# Nanobody edits against a DUF1905 protein from Rhizobiaceae

Target, a DUF1905 domain-containing protein: MSATGQVIRFEAEVIRFDGAGGWHAVFLPDDAASEARFFGRPNALGSIAVIVDVNTSSARTSLFPDKQRQSFLLPLNARLRKDAEITAGDRIAVVLTLID

Starting nanobody: QVQLQESGGGLVQAGGSLRLSCAASGHTDDIYAMGWFRQAPGKEREFVGAISLYGGSTSYADSVKDRFTISRDNAKNTVYLEMNNLKPEDTAVYYCAANGDFASPGLSPSDYDYWGQGTQVTVSS

Folding the sequences together gives this model.
Amino acid sequence: MSATGQVIRFEAEVIRFDGAGGWHAVFLPDDAASEARFFGRPNALGSIAVIVDVNTSSARTSLFPDKQRQSFLLPLNARLRKDAEITAGDRIAVVLTLID
Amino acid sequence: QVQLQESGGGLVQAGGSLRLSCAASGHTDDIYAMGWFRQAPGKEREFVGAISLYGGSTSYADSVKDRFTISRDNAKNTVYLEMNNLKPEDTAVYYCAANGDFASPGLSPSDYDYWGQGTQVTVSS
């Protein structure tokens, strides 16, 4: 896949969700969510493909829409969290590159 | 490693209803979407519907839209397919699938990494 070139930068707190295997994610703050909506290309489920960079680690994932907050959830899988040395409650700097 | 187990299939009369369940176990913290596919004899496996496990967004094939509903219970790692107003054309083996790659889930079987063994749904006229 090729990137669209749009880069979005923000800080957010890592949240752990109950149930589903201990999912971790951040919510995009309002400005970042607006950029993602404007420049993103959602799939059939409304998700937007991205490359995420946190600290020195990178991964492919998606932004998942969150209608309640008019925003997106950015999942942080176990491998990314281990490589970037992050845990729930951390405030992290995130760089997203929109793709496809 | 994710294991998917479907249940709830069976024989039902046209116009009837049925609820399928799919329980996910194993390393489920890395799945982000679950979907349902079906395969009738002599046909290709076709998309039925999918749900995002983070925001709950759903998508459905046009042929089942307004008759089928996907829901989830994240506490049990379980997704349901509620099928109403069933037609003989809905007869198929129904498969649960899960996306284990963090790319966006799609409508193609190749977008899903984990599969159940299937459950038979037979709709009699």

The starting nanobody meets target strand residues T61, S62, F64, L73 and P75, flanked by loops bearing W23 and N43–L45. Numbering is sequential along each chain, with no antibody scheme. All structures and effects described here come from prediction, not measurement. Each variant is built on and compared with the working design, the best so far.

## 1. Y32P and G55S

In CDR1, Y32 packs against target F64 and P75; G55 in CDR2 grazes target P65 and L73. Predicted binding is essentially unchanged, and the starting design stays. P32 keeps only the F64 contact and S55 remains peripheral. A new hydrogen bond from binder D30 to the target A78 backbone may offset lost packing.

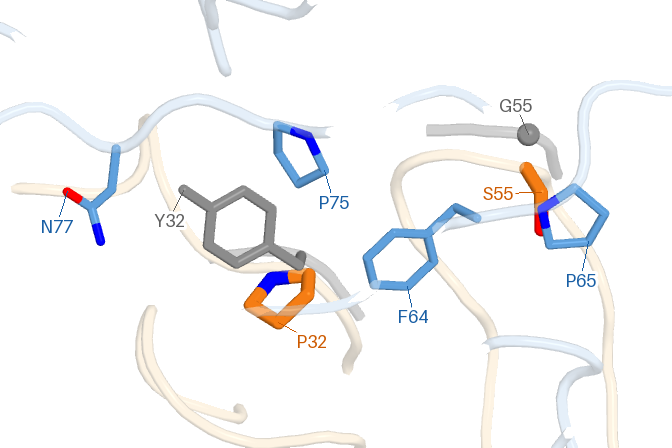
Y32P and G55S near target F64, P65 and P75, with old side chains gray, new ones orange and target residues blue. Dashes in these pictures mark polar contacts in a single prediction; the discussion ignores those that don't recur across predictions.

## 2. P105S and L107R

In CDR3, the P105 backbone hydrogen-bonds to target N43, and L107 rests on target A44. The variant ranks lower and is dropped. It has no reliable pose, so contacts offer no explanation, though removing proline may loosen the loop.

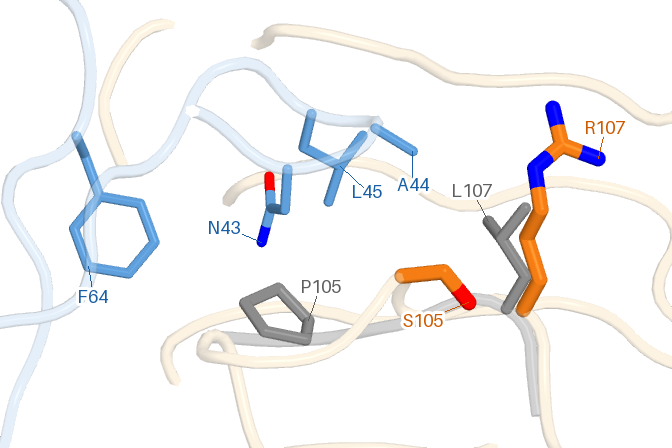
P105S and L107R overlaid on the earlier pose, near target N43, A44 and L45.

## 3. Y54D and L107P

CDR2 residue Y54 lies against target W23, F64, L73 and P75, while L107 contacts target A44. The calculation disfavors this pair, and its placement is uncertain. Aspartate plausibly suits that hydrophobic patch poorly, but the proline could also be responsible.

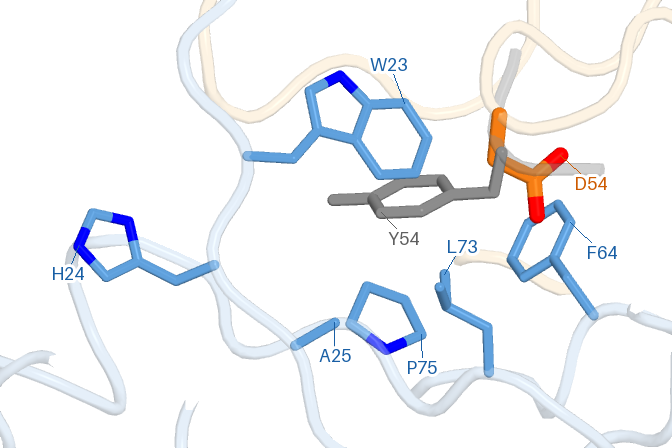
Y54D beside target W23, F64, L73 and P75.

## 4. T28I and A103M

T28 in CDR1 brushes target G21 and W23, and A103 in CDR3 brushes target S62. The variant ranks about level and is not retained. I28 only skims target G21, and M103 target R60 and S62, suggesting that neither larger side chain finds much surface to bury.

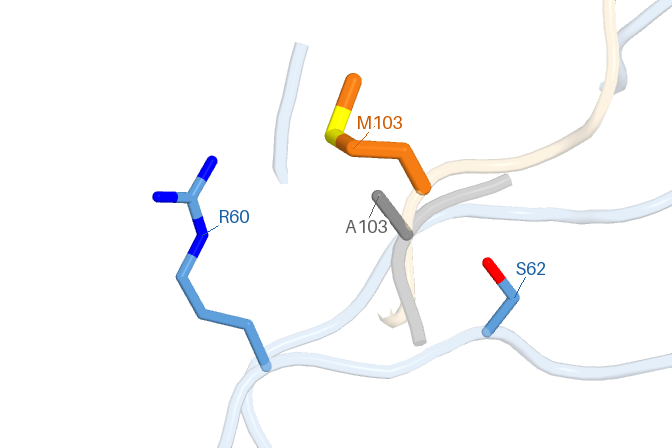
A103M beside target R60 and S62.

## 5. Y32F and P105S

Y32 packs on target F64 and P75, and the P105 backbone bonds to target N43. This variant underperforms in silico and yields no dependable pose. Both variants carrying P105S rank lower, which casts suspicion on that edit without isolating it.

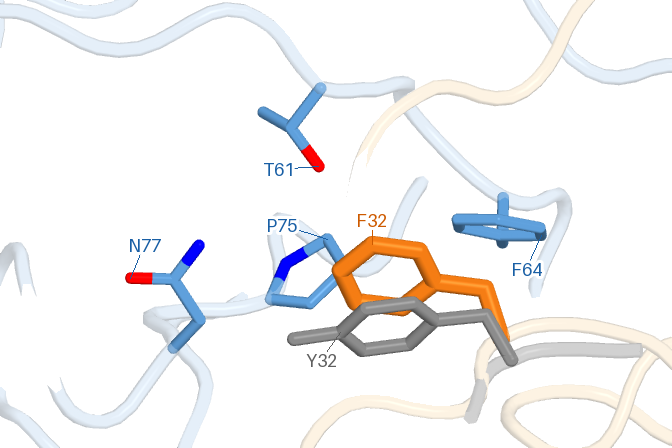
Y32F among target T61, F64, P75 and N77.

## 6. Y54H and F102W

Y54 covers the hydrophobic patch around target W23. In CDR3, F102 packs on target T61 and pairs backbone to backbone with target S62. Predicted binding is reduced, so the starting design remains. No pose is trustworthy; histidine may be too polar, or tryptophan too bulky.

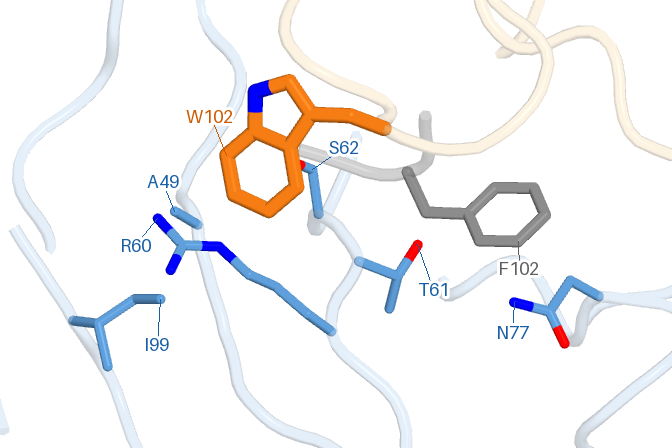
F102W near target R60, T61 and S62.

## 7. S52I and L107Y

S52 in CDR2 makes marginal contact with target L45 and F64, and L107 sits on target A44. The modelled interface improves greatly, and this becomes the working design. I52 packs on both L45 and F64, plausibly filling a hydrophobic gap, while Y107 keeps the A44 contact.

Binder D30 and the I31 backbone gain hydrogen bonds to target A78 and W23, respectively. Binder Y32 adds packing on target W23, and Y54 leaves target F64 and P75. Neither edit alone can be credited with this rearrangement.

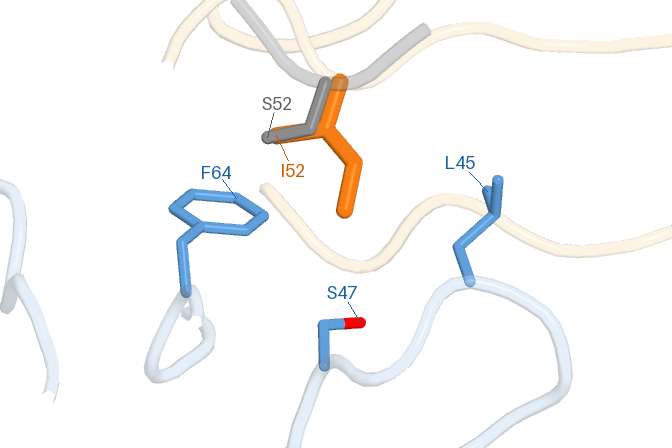
S52I beside target L45, S47 and F64.

## 8. I52F and S59W

I52 packs on target L45 and F64, and S59, also in CDR2, on L45. The variant ranks far lower and is discarded. Its pose is unresolved, but adding two aromatic rings around L45 may overcrowd the site.

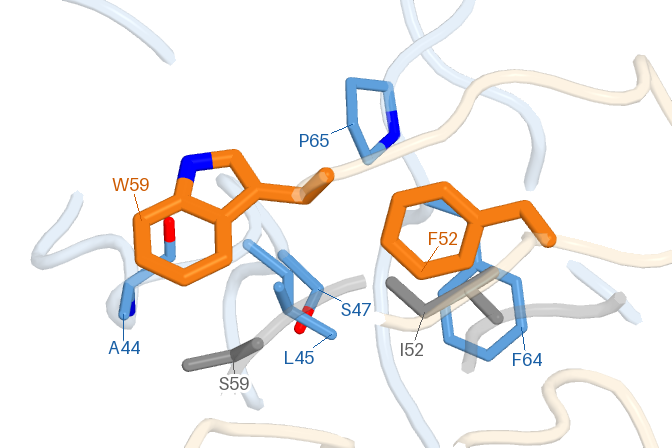
I52F and S59W near target A44, L45 and F64.

## 9. D29H and I31A

In CDR1, D29 lightly touches target G21–W23 and R81, and the I31 backbone hydrogen-bonds to target W23. Predicted binding falls sharply, with no credible pose. Alanine can make the same backbone bond, so altered loop shape or the lost negative charge may be the cause.

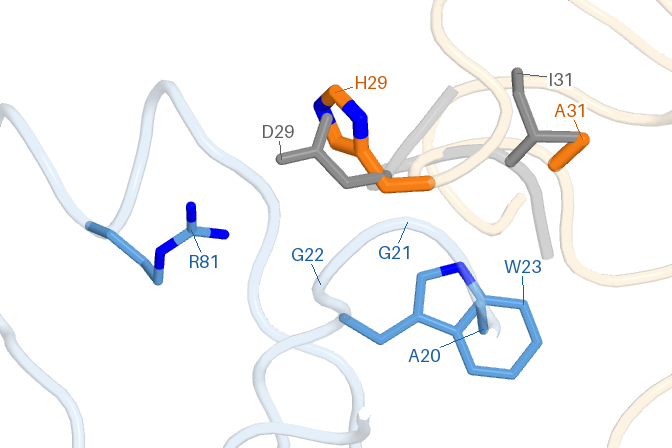
D29H and I31A near target G21, W23 and R81.

## 10. L53I and T58I

Within CDR2, L53 packs on target W23 and T58 grazes target L45. The calculation disfavors the variant. I53 still meets W23, but I58 has no persistent contact. Binder Y54 gains a hydrogen bond to target R69 while F102 loses target T61, hinting at an unhelpful shift in pose.

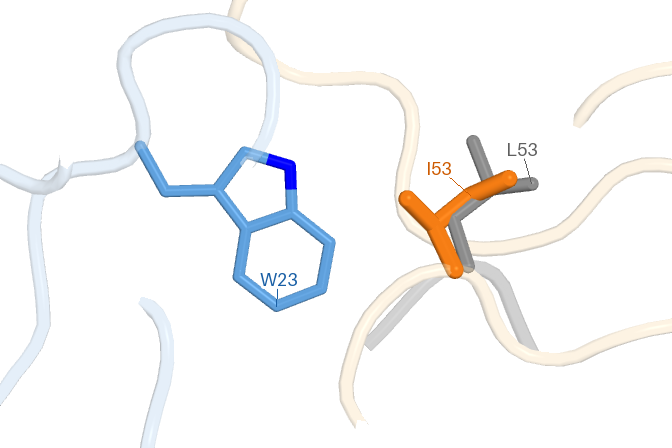
L53I beside target W23.

## 11. S57R and A103S

S57 in CDR2 hydrogen-bonds to the target L45 backbone. A103 now makes backbone hydrogen bonds with target S62 and packs on target F64. The modelled interface deteriorates markedly. R57 packs on L45 without the hydrogen bond, and S103 barely reaches S62. Losing polar anchors in two loops probably explains the drop.

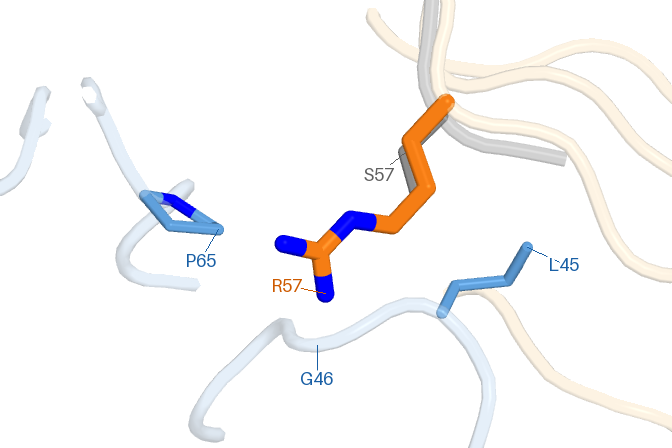
S57R near target L45, G46 and P65.

## 12. I31L and Y54D

The I31 backbone bonds to target W23. Y54 now packs on target F17, W23, F27, D66 and L73, and hydrogen-bonds to D66. The variant underperforms badly in silico and lacks a reliable pose. Aspartate would remove the aromatic packing and could repel D66, although I31L may contribute.

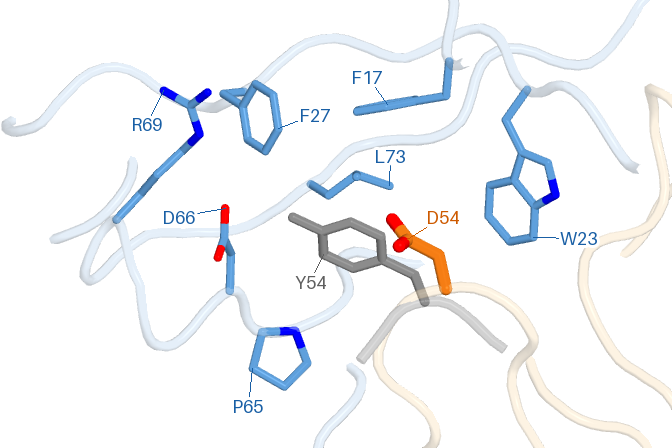
Y54D among target F17, W23, F27, D66 and L73.

## 13. A33I and F102Y

A33 in CDR1 has no consistent target contact, and F102 packs on target R60 and T61. The variant ranks higher and replaces the working design. I33 reaches target F64, while Y102 keeps both contacts. Added packing or a more polar ring beside R60 may help, even though binder P105 loses contacts with target N43 and F64, and Y107 its packing on target A44.

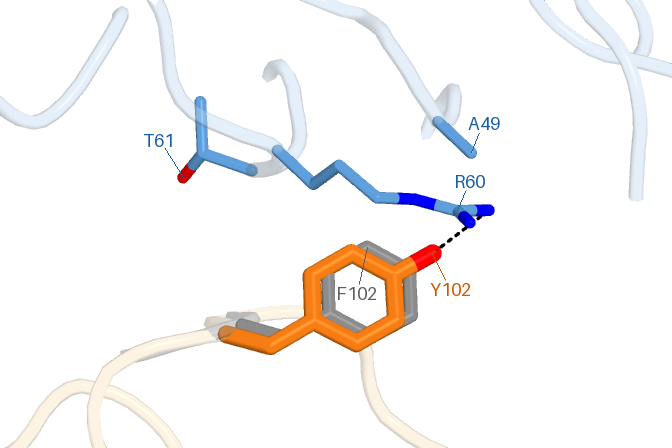
F102Y near target A49, R60 and T61.

## 14. I33F and Y102D

I33 contacts target F64, and Y102 lies on target R60 and T61. Predicted binding is improved, and both edits carry forward. F33 makes no lasting contact, whereas D102 forms a salt bridge with R60. Charge pairing is the likelier source of the gain, but binder Y32, A103 and P105 also gain packing on target N77, T61 and F64, respectively.

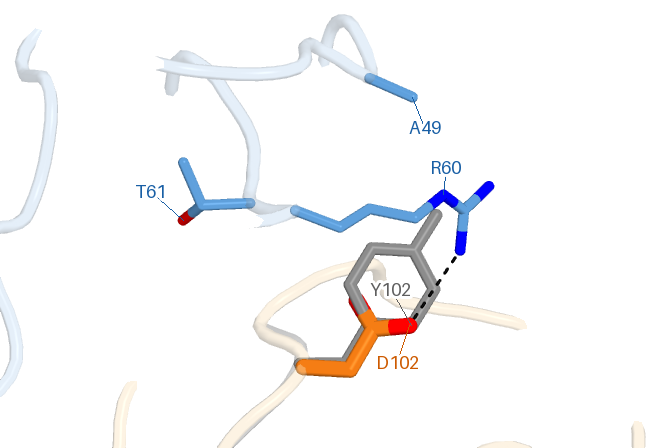
Y102D near target A49, R60 and T61.

## 15. D102N and A103S

D102 forms a salt bridge with target R60; A103 packs on target T61 and makes backbone bonds with target S62. The variant ranks lower and is set aside. Neutral N102 only brushes R60, and S103 loses the S62 bonds, as in variant 11. Either loss could account for the decline.

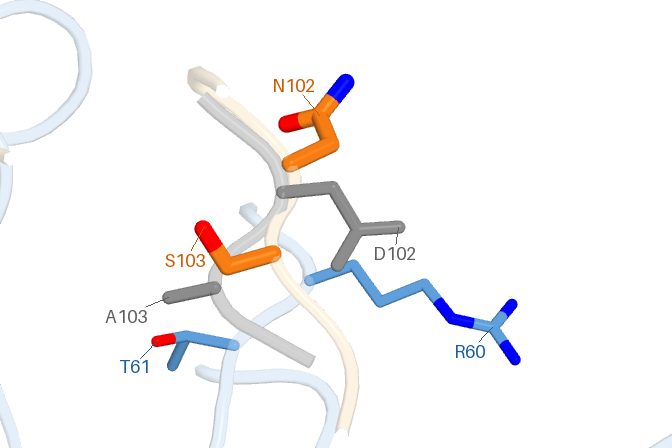
A103S and D102N beside target R60 and T61.

## 16. S59R and A103G

S59 packs on target A44 and L45, while A103 engages target T61 and S62. The calculation strongly disfavors this variant, leaving the working design in place. R59 keeps both contacts, but G103 retains only a backbone bond to S62. Salt bridges from binder D101 to target R79 and D102 to target R60 disappear, possibly because glycine loosens CDR3.

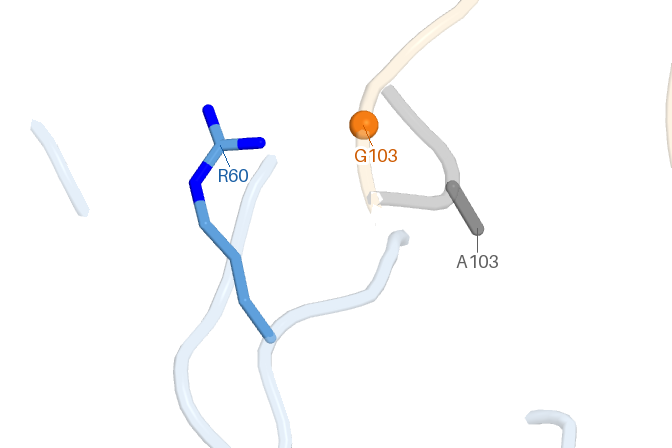
A103G near target R60, with the old binder overlaid on the new pose.

## The final design and the target's preferences

Variant 14 is the best overall, carrying A33F, S52I, F102D and L107Y. It ranks far above the start, with a confidently predicted interface.

Final sequence: QVQLQESGGGLVQAGGSLRLSCAASGHTDDIYFMGWFRQAPGKEREFVGAIILYGGSTSYADSVKDRFTISRDNAKNTVYLEMNNLKPEDTAVYYCAANGDDASPGYSPSDYDYWGQGTQVTVSS

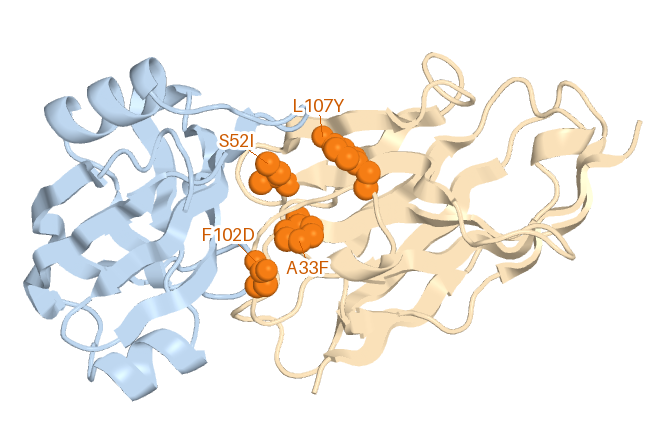
The final complex, with the target pale blue, the binder pale orange and side chains that differ from the start as orange spheres.

The predictions favor hydrophobic packing in CDR1 and CDR2: isoleucine at binder position 52 against target L45 and F64, with Y32 and L53 on target W23. Position 54 appears to suit tyrosine, which covers target F17, W23, F27 and L73 while hydrogen-bonding to D66.

In CDR3, the favored design has acidic D101 and D102 opposite target R79 and R60. A103 holds the backbone against target S62, and P105 packs on target L45, S47 and F64. Binder D30, S57 and Y107 add hydrogen bonds to the target backbone at A78, L45 and A44.

The calculations argue against aspartate or histidine at binder position 54, serine or glycine at 103, serine at 105, arginine at 57, and bulky rings at 52 and 59 together. Because every variant pairs two edits, these single-position preferences remain inferences.